The target is a bacterial ribonuclease P protein component: MPGVERLKRRGEFLEVAGQGRKWAMPGLVLQALHRPDDGRAPRYGLTASRKVGGAVARNRARRRLRALAERWLPEAGQSGTDYVLIARAGTVTRPFDALEQDLRTALERVVAGRPARPSADRPRGGRREARS

The starting design is an 87-residue minibinder: NIHLEIPFTDRQYRRAIRNPQLFSNLQFELIFEMERIQGPYFKGLVMGLKGDTFYVDIDGDLPEAIIEKHRAAMERFAEKVGELPPQ

Co-folded model of the target and the binder:
């Protein structure tokens, strides 16, 4: 099976970082930017912050996230969407199946313009809501 | 789940979209602050812009005193966004 297309250019990463949504899970942060009317297969990029550790730790984190992205984006990624998977300290040490569940949970919550729990009645403006 | 919103002023919105890396850095600071505030309760959260309104959707339930800390963190975050370079 051919691999998932990778983001290559700094501009692509910056667009996702600035305009995309961020899902923070214990083992990673997932950024997603959905482009309406784009039917292309999902693409992804990987980053690892210095807070992950030294070069060995960052390379391990990238390998773990790459394996998960390649496995799950083809079936759970949304078309027309660019993803960036961002390693955090837990990416290196978290059990792999827990890290896998983090990514799957984040991908399930990625929908165009909606939170993971469906709600069509979000108020305009700065109103706060408590949800259960 | 707990949903929090803060509308950006025109200045905040412009500064955010004109400074994508710095805006993203501030969002990570907010994520880490909220994770620290939640401690063992942390299950996940999502944040982003919807139009000119910044939102955070927090998984799970939290005591009201903890929700207030998140609201205060969002207010400080919005102030920092307004301080980003003009272009």
């Amino acid at each position: 099976m051919p691999g998932v297309e990778r983001l290559k250019r700094r501009g692509e990463f910056l667009e996702v970082a600035g305009q995309g949504r961020k899902w923070a899970m214990p083992g990673l942060v997932l950024q997603a930017l959905h482009r309406p009317d784009d039917g292309r297969a999902p693409r992804y990029g990987l980053t690892a912050s210095r807070k992950v550790g030294g070069a060995v730790a960052r390379n391990r984190a990238r390998r773990r996230l790459r394996a998960l992205a390649e496995r799950w984006l083809p079936e759970a990624g949304q078309s027309g969407t660019d993803y960036v998977l961002i390693a955090r300290a837990g990416t290196v040490t978290r059990p792999f199946d827990a890290l896998e569940q983090d990514l799957r949970t984040a991908l399930e919550r990625v929908v165009a313009g909606r939170p993971a729990r469906p709600s069509a009645d979000r108020p305009r403006g700065g109103r706060r809501e408590a949800r259960s | 789940n707990i949903h929090l919103e803060i509308p950006f002023t025109d200045r905040q919105y412009r500064r955010a979209i004109r400074n994508p890396q710095l805006f993203s850095n501030l969002q990570f600071e907010l994520i880490f602050e909220m994770e620290r505030i939640q401690g063992p309760y942390f299950k996940g959260l999502v944040m982003g812009l919807k139009g000119d309104t910044f939102y955070v959707d927090i998984d799970g339930d939290l005591p009201e005193a903890i929700i207030e800390k998140h609201r205060a963190a969002m207010e400080r975050f919005a102030e920092k966004v307004g301080e980003l370079p003009p272009q």

The site centres on a target strand running through Lys22, Trp23, Ala24 and Met25. Nearby, the target offers nonpolar surface at Pro26, Val29 and Ile86, and positive charge at Arg21, Lys51, Arg88 and Arg109. The binder pairs its second strand with the target strand and lays its second helix across the neighbouring surface. Each trial alters the incumbent, the best design so far, and is compared with it. All structures and shifts in binding come from computation, and none has been checked by experiment.

Q: What happens when the binder takes p.Asn1Gly, p.Ser24Asp and p.Leu45Phe together?

A: It is predicted to bind much more weakly than the start. On the second helix, Asp24 turns serine's hydrogen bond to target Lys22 into a salt bridge and hydrogen-bonds to target Gln31. Phe45 keeps leucine's contacts with target Ala24, and position 1 has no steady contact either way. These contacts look reasonable and do not explain the loss.

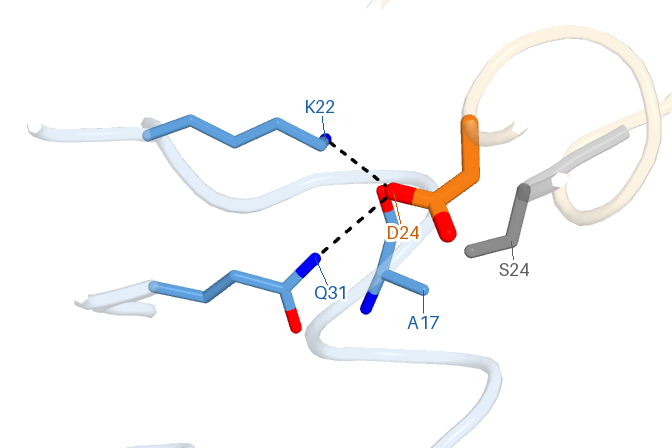
The p.Ser24Asp change, with the old side chain gray, the new one orange, and target Ala17, Lys22 and Gln31 blue. Dashes in these pictures mark polar contacts in a single prediction; a bond that most other predictions lack is treated as absent in the text.

Q: How does p.Gly48Thr, in the binder's second strand, fare?

A: The variant is predicted to bind much more weakly. Glycine has no steady target contact, whereas threonine rests against target Arg21, and the binder shifts. A branched side chain may be hard to fit into this particular arrangement.

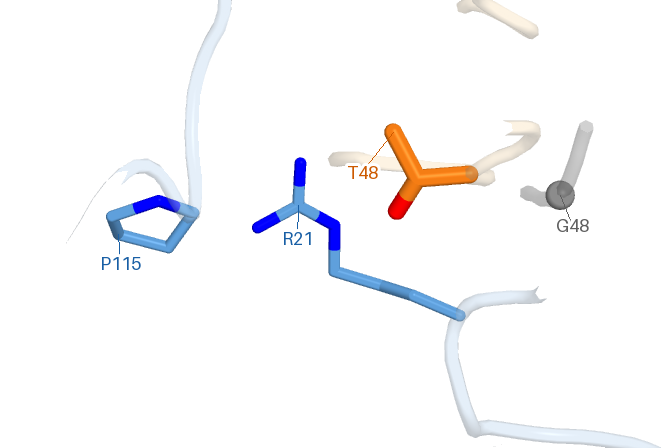
The p.Gly48Thr change with target Arg21 and Pro115.

Q: What does p.Phe42Tyr do by adding a hydroxyl to a binder loop?

A: This design is predicted to bind far more weakly. Phenylalanine lies against target Ala24, Met25 and Pro26. Tyrosine hydrogen-bonds to the backbone of that alanine but stays packed only against the proline, suggesting that the polar bond is a poor trade for the original fit.

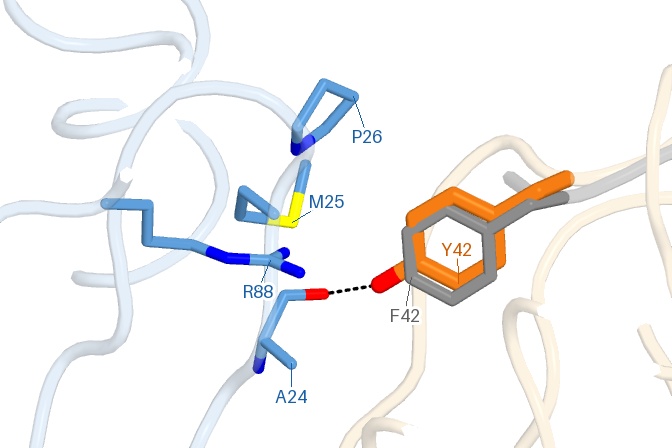
The p.Phe42Tyr change beside target Ala24, Met25, Pro26 and Arg88.

Q: What follows from p.Met47Trp in the second strand?

A: The binder is predicted to bind much more weakly. Its Met47 pairs with target Lys22 through a backbone hydrogen bond, and with tryptophan the complex cannot be modelled reliably. The bulky ring may disturb the pairing, though no dependable structure shows this.

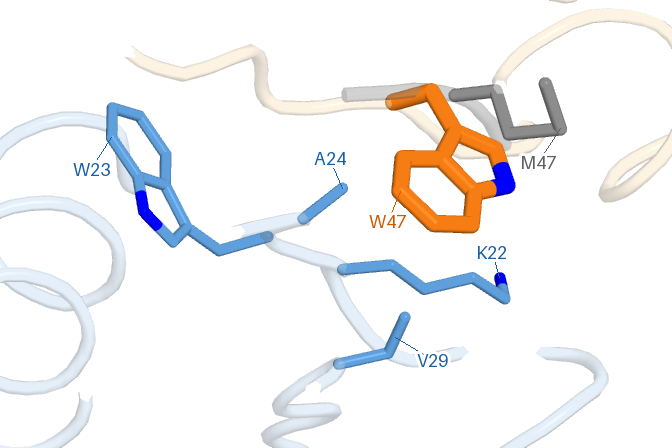
The p.Met47Trp change with target Lys22, Trp23, Ala24 and Val29.

Q: How does the binder respond to p.Asp59Leu, which removes a charge from a loop?

A: It is predicted to bind about as tightly as before, and the incumbent stays. Asp59 forms a salt bridge with target Arg109, which leucine only grazes. That bridge appears dispensable, perhaps because pairing the charges gains little over leaving them in water.

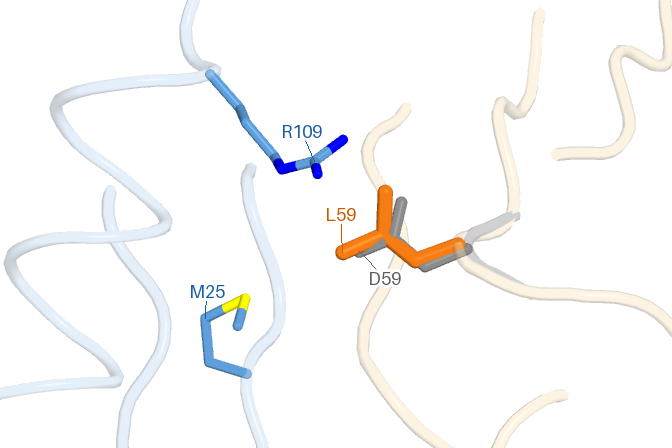
The p.Asp59Leu change near target Met25 and Arg109, with the old binder overlaid on the new pose.

Q: What about p.Ser24His on the second helix?

A: The variant is predicted to bind more weakly. Histidine keeps the contact with target Ala17, hydrogen-bonds to target Gln31, and leans on target Lys22 where serine made a hydrogen bond. Binder Phe28 and Ile31 lose their packing against that lysine, so the larger residue may displace useful neighbours.

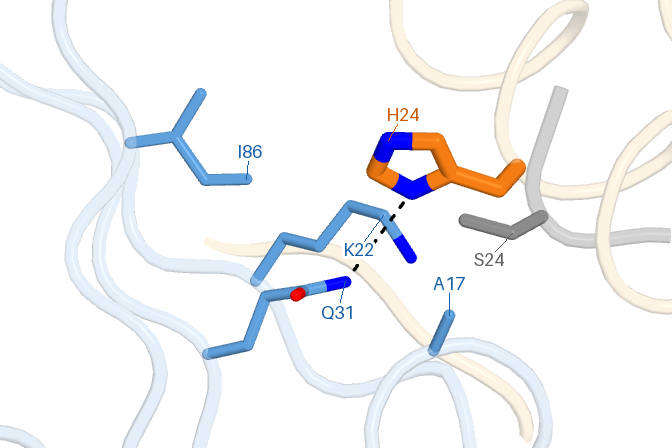
The p.Ser24His change among target Ala17, Lys22, Gln31 and Ile86.

Q: What comes of combining p.Ile2Tyr, p.Gln21Tyr and p.Leu45Asp?

A: The combination is predicted to bind far more weakly. Tyr2 reaches target Arg128, and Tyr21 adds target Arg10 to glutamine's contact with target Leu14. Asp45 keeps the backbone bond to target Ala24 but loses leucine's packing there. Putting a charge beside a methyl group is a plausible cost, although this trial does not isolate it.

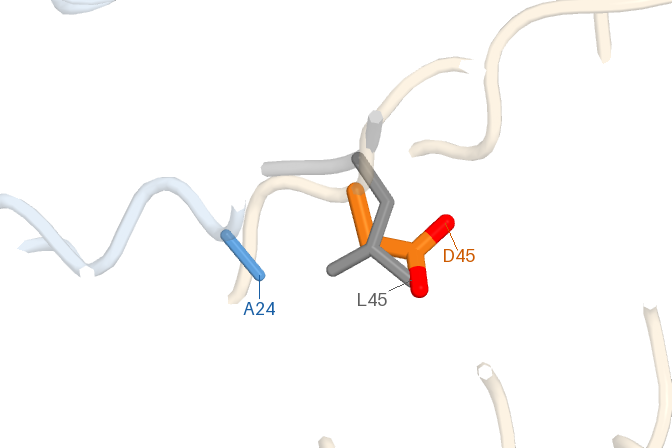
The p.Leu45Asp change beside target Ala24.

Q: What does p.Asp59Glu do by lengthening an acidic side chain?

A: With glutamate, the binder is predicted to bind more weakly. The salt bridge to target Arg109 survives, but the binder moves and its Gln21 no longer rests on target Leu14. Since leucine is tolerated here, the cost may come from holding the bridge with a longer side chain, which could nudge the rest of the interface.

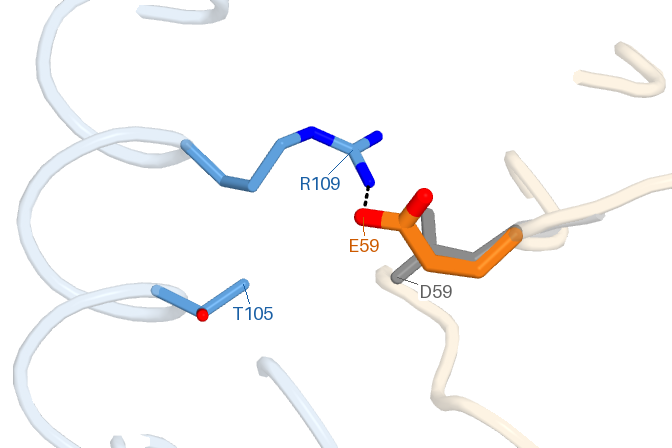
The p.Asp59Glu change near target Thr105 and Arg109, with the old binder overlaid on the new pose.

Q: How do p.Phe23Gln, p.Gln27Glu and p.Leu45Ala fare together?

A: This design is predicted to bind much more weakly, and it has no trustworthy placement on the target. In the incumbent, Phe23 brushes target Gly18, Gln27 hydrogen-bonds to target Lys22, and Leu45 covers target Ala24. Each replacement of Leu45 so far accompanies a large loss, which hints that leucine matters, but each comes with other changes.

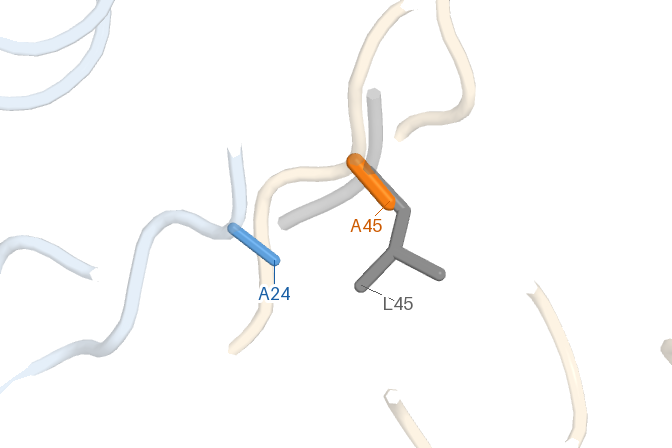
The p.Leu45Ala change beside target Ala24.

Q: What happens with p.Phe32Asp on the second helix?

A: The variant is predicted to bind much more tightly and becomes the incumbent. Phenylalanine lies against target Arg88, whereas aspartate forms salt bridges with both that arginine and target Lys51. As the binder resettles, its Gln21 and Ser24 lose their packing on target Leu14 and Ala17, and its Gln27 loses the hydrogen bond to target Lys22. Matching the charge of this basic patch apparently outweighs those losses.

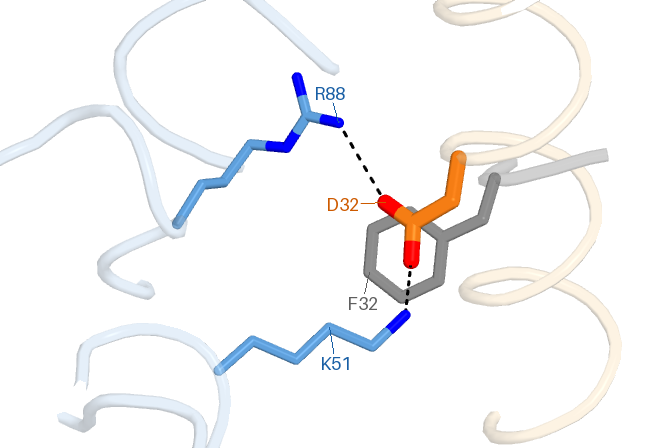
The p.Phe32Asp change with target Lys51 and Arg88.

Q: How does p.Gly48Thr fare now that the binder carries Asp32?

A: This time predicted binding is about unchanged, and glycine stays. Threonine again rests against target Arg21, which glycine only skims, and binder Leu49 gains a backbone hydrogen bond to target Gly20. That extra pairing may offset the cost seen earlier. The same change can evidently behave differently in a different background.

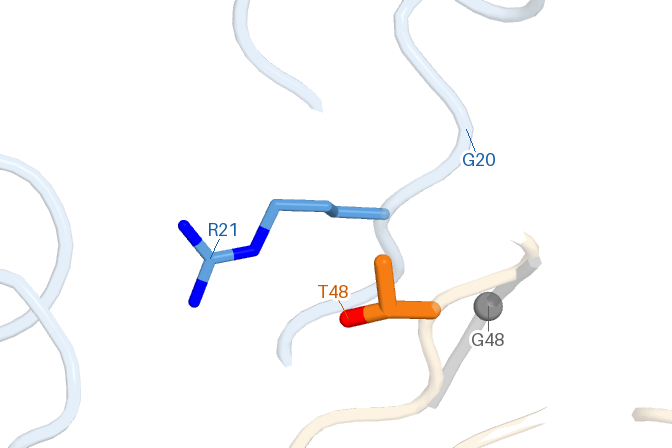
The p.Gly48Thr change near target Gly20 and Arg21, with the old binder overlaid on the new pose.

Q: What follows from p.Phe42Trp in the binder loop?

A: The design is predicted to bind more weakly. Phenylalanine sits on target Pro26 in the incumbent, while tryptophan settles on target Ala24 instead. The binder shifts and picks up contacts with target Leu14, Ala17 and Lys22, but these do not compensate. The larger ring probably fits this spot less well.

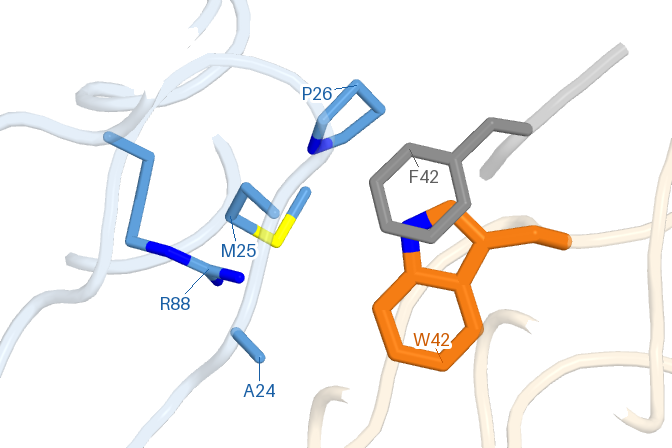
The p.Phe42Trp change beside target Ala24, Met25, Pro26 and Arg88.

Q: What is the effect of p.Gln27Met, p.Glu35Asp and p.Phe42Tyr together?

A: The resulting binder is predicted to bind far more weakly. Met27 keeps the packing on target Lys22 and adds target Gly20, while Asp35 retains the salt bridge to target Arg88. Tyr42 stays on target Pro26, reaches target Met25, and hydrogen-bonds to target Arg88 and the backbone of target Ala24. The contacts give no clear reason for the loss. Tyrosine is a suspect because it is costly on its own in the starting design, but the other changes may contribute.

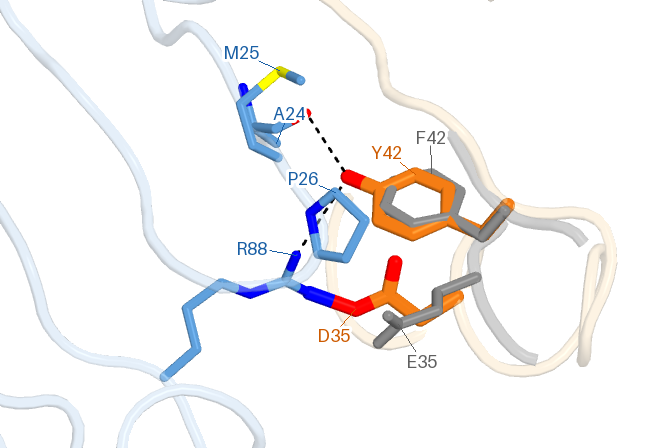
The p.Phe42Tyr and p.Glu35Asp changes with target Ala24, Met25, Pro26 and Arg88.

Q: How does the binder respond to p.Ile17Arg, p.Phe28Leu and p.Glu29Asp?

A: It is predicted to bind more tightly, and all three changes join Asp32 in the incumbent. On the second helix, Leu28 keeps phenylalanine's contacts with target Lys22, Val29 and Ile86 and adds target Ser49. Asp29 forms a salt bridge with target Lys51, where glutamate had no lasting contact. Position 17, on the first helix, engages the target in neither form. Binder Gln27 also regains its hydrogen bond to target Lys22, and binder Ile31 meets target Val29. The helix may be seated more snugly, though no single change can take the credit.

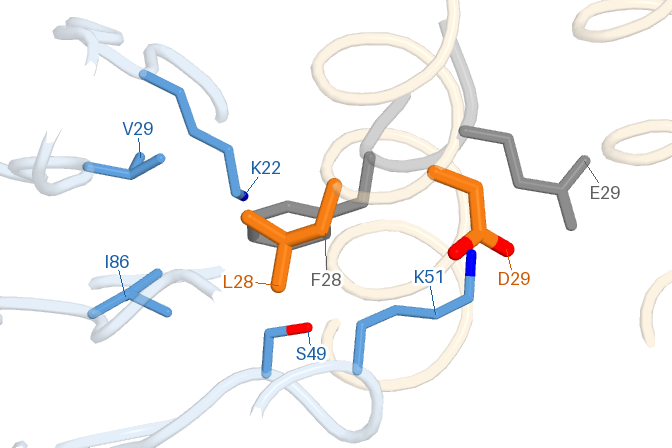
The p.Phe28Leu and p.Glu29Asp changes among target Lys22, Val29, Ser49, Lys51 and Ile86.

Q: What comes of p.Glu35Tyr, p.Val46Glu and p.Gly48Trp?

A: This combination is predicted to bind more weakly. Tyr35 lies against target Pro26 and Arg88 but gives up glutamate's salt bridge to that arginine. In the strand, Glu46 keeps valine's contact with target Trp23 and pairs its charge with target Arg21. Trp48 also presses on Arg21, while binder Tyr55 loses its packing there. Either the missing acid at position 35 or crowding along the strand could be responsible.

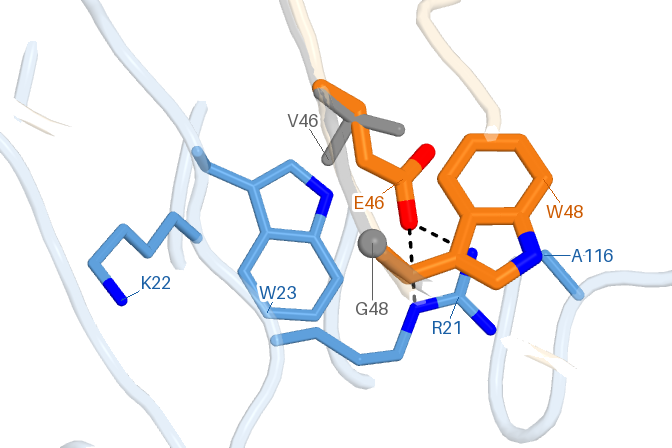
The p.Val46Glu and p.Gly48Trp changes near target Arg21, Lys22, Trp23 and Ala116, with the old binder overlaid on the new pose.

Q: What does p.Gln21Trp do on the second helix?

A: The variant is predicted to bind about as tightly as the incumbent and is not carried forward. Glutamine only brushes target Leu14, whereas tryptophan spreads over target Arg10, Phe13, Leu14 and Ala17. Broader contact in this region does not by itself bring a predicted gain.

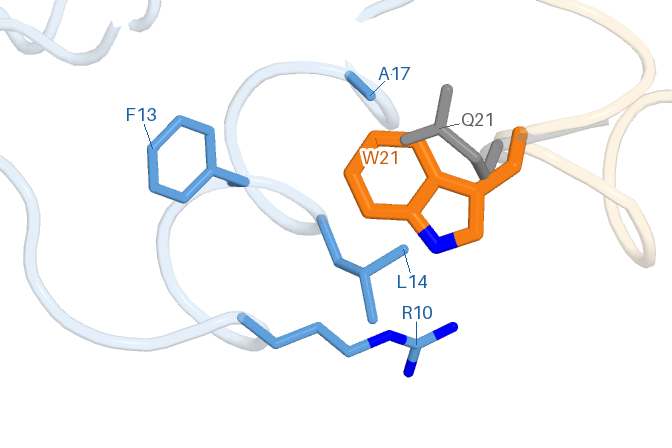
The p.Gln21Trp change with target Arg10, Phe13, Leu14 and Ala17.

Q: How do p.Arg14Glu, p.Asp29Leu and p.Leu49Phe fare together?

A: Predicted binding is about the same, so the incumbent stays. Binder position 14 has no steady contact before or after, and Phe49 loses leucine's faint touch on target Gly20. Leu29 merely grazes target Lys51 in place of aspartate's salt bridge. That bridge therefore seems inessential, unless the accompanying changes mask its loss.

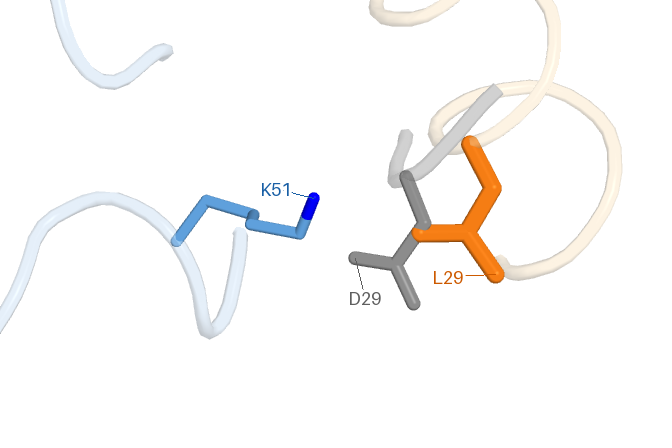
The p.Asp29Leu change beside target Lys51.

The best design overall carries p.Ile17Arg, p.Phe28Leu, p.Glu29Asp and p.Phe32Asp, and is predicted to bind much more tightly than the start. Its sequence is: NIHLEIPFTDRQYRRARRNPQLFSNLQLDLIDEMERIQGPYFKGLVMGLKGDTFYVDIDGDLPEAIIEKHRAAMERFAEKVGELPPQ

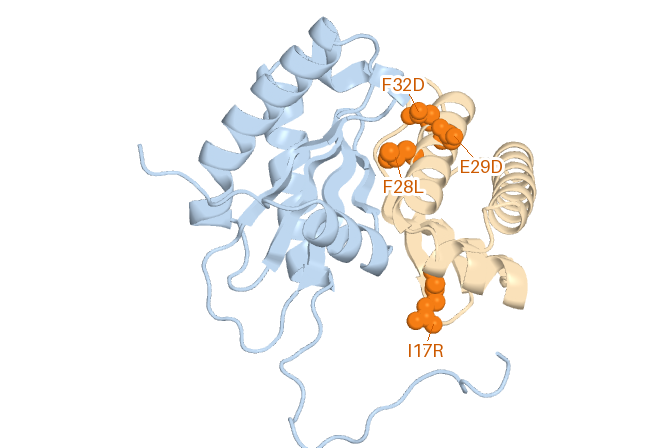
The whole final complex, with the target pale blue, the binder pale orange, and the side chains that differ from the start as orange spheres.

For this target, the predictions favor a binder that combines strand pairing with a helix presenting acids to target Lys51 and Arg88. The clearest preference is for aspartate over phenylalanine at binder position 32. Binder Glu35 joins it at target Arg88, while the salt bridges from binder positions 29 and 59 appear optional. On the same helix, aliphatic Leu28 and Ile31 cover target Lys22 and Val29, and small Ser24 and polar Gln27 hydrogen-bond to that lysine.

Along the binder strand, the favored design keeps the backbone bonds from Leu45 and Met47 to target Ala24 and Lys22, with nonpolar Leu45 and Val46 resting on target Ala24 and Trp23. In the binder loop, phenylalanine at position 42 is preferred against target Pro26. The predictions argue against tyrosine or tryptophan there, and against histidine at binder position 24, tryptophan at 47 and glutamate at 59. Replacing Leu45 or Glu35 also looks risky, though that evidence comes only from combined changes, and added bulk at binder positions 21 and 48 brings no predicted benefit.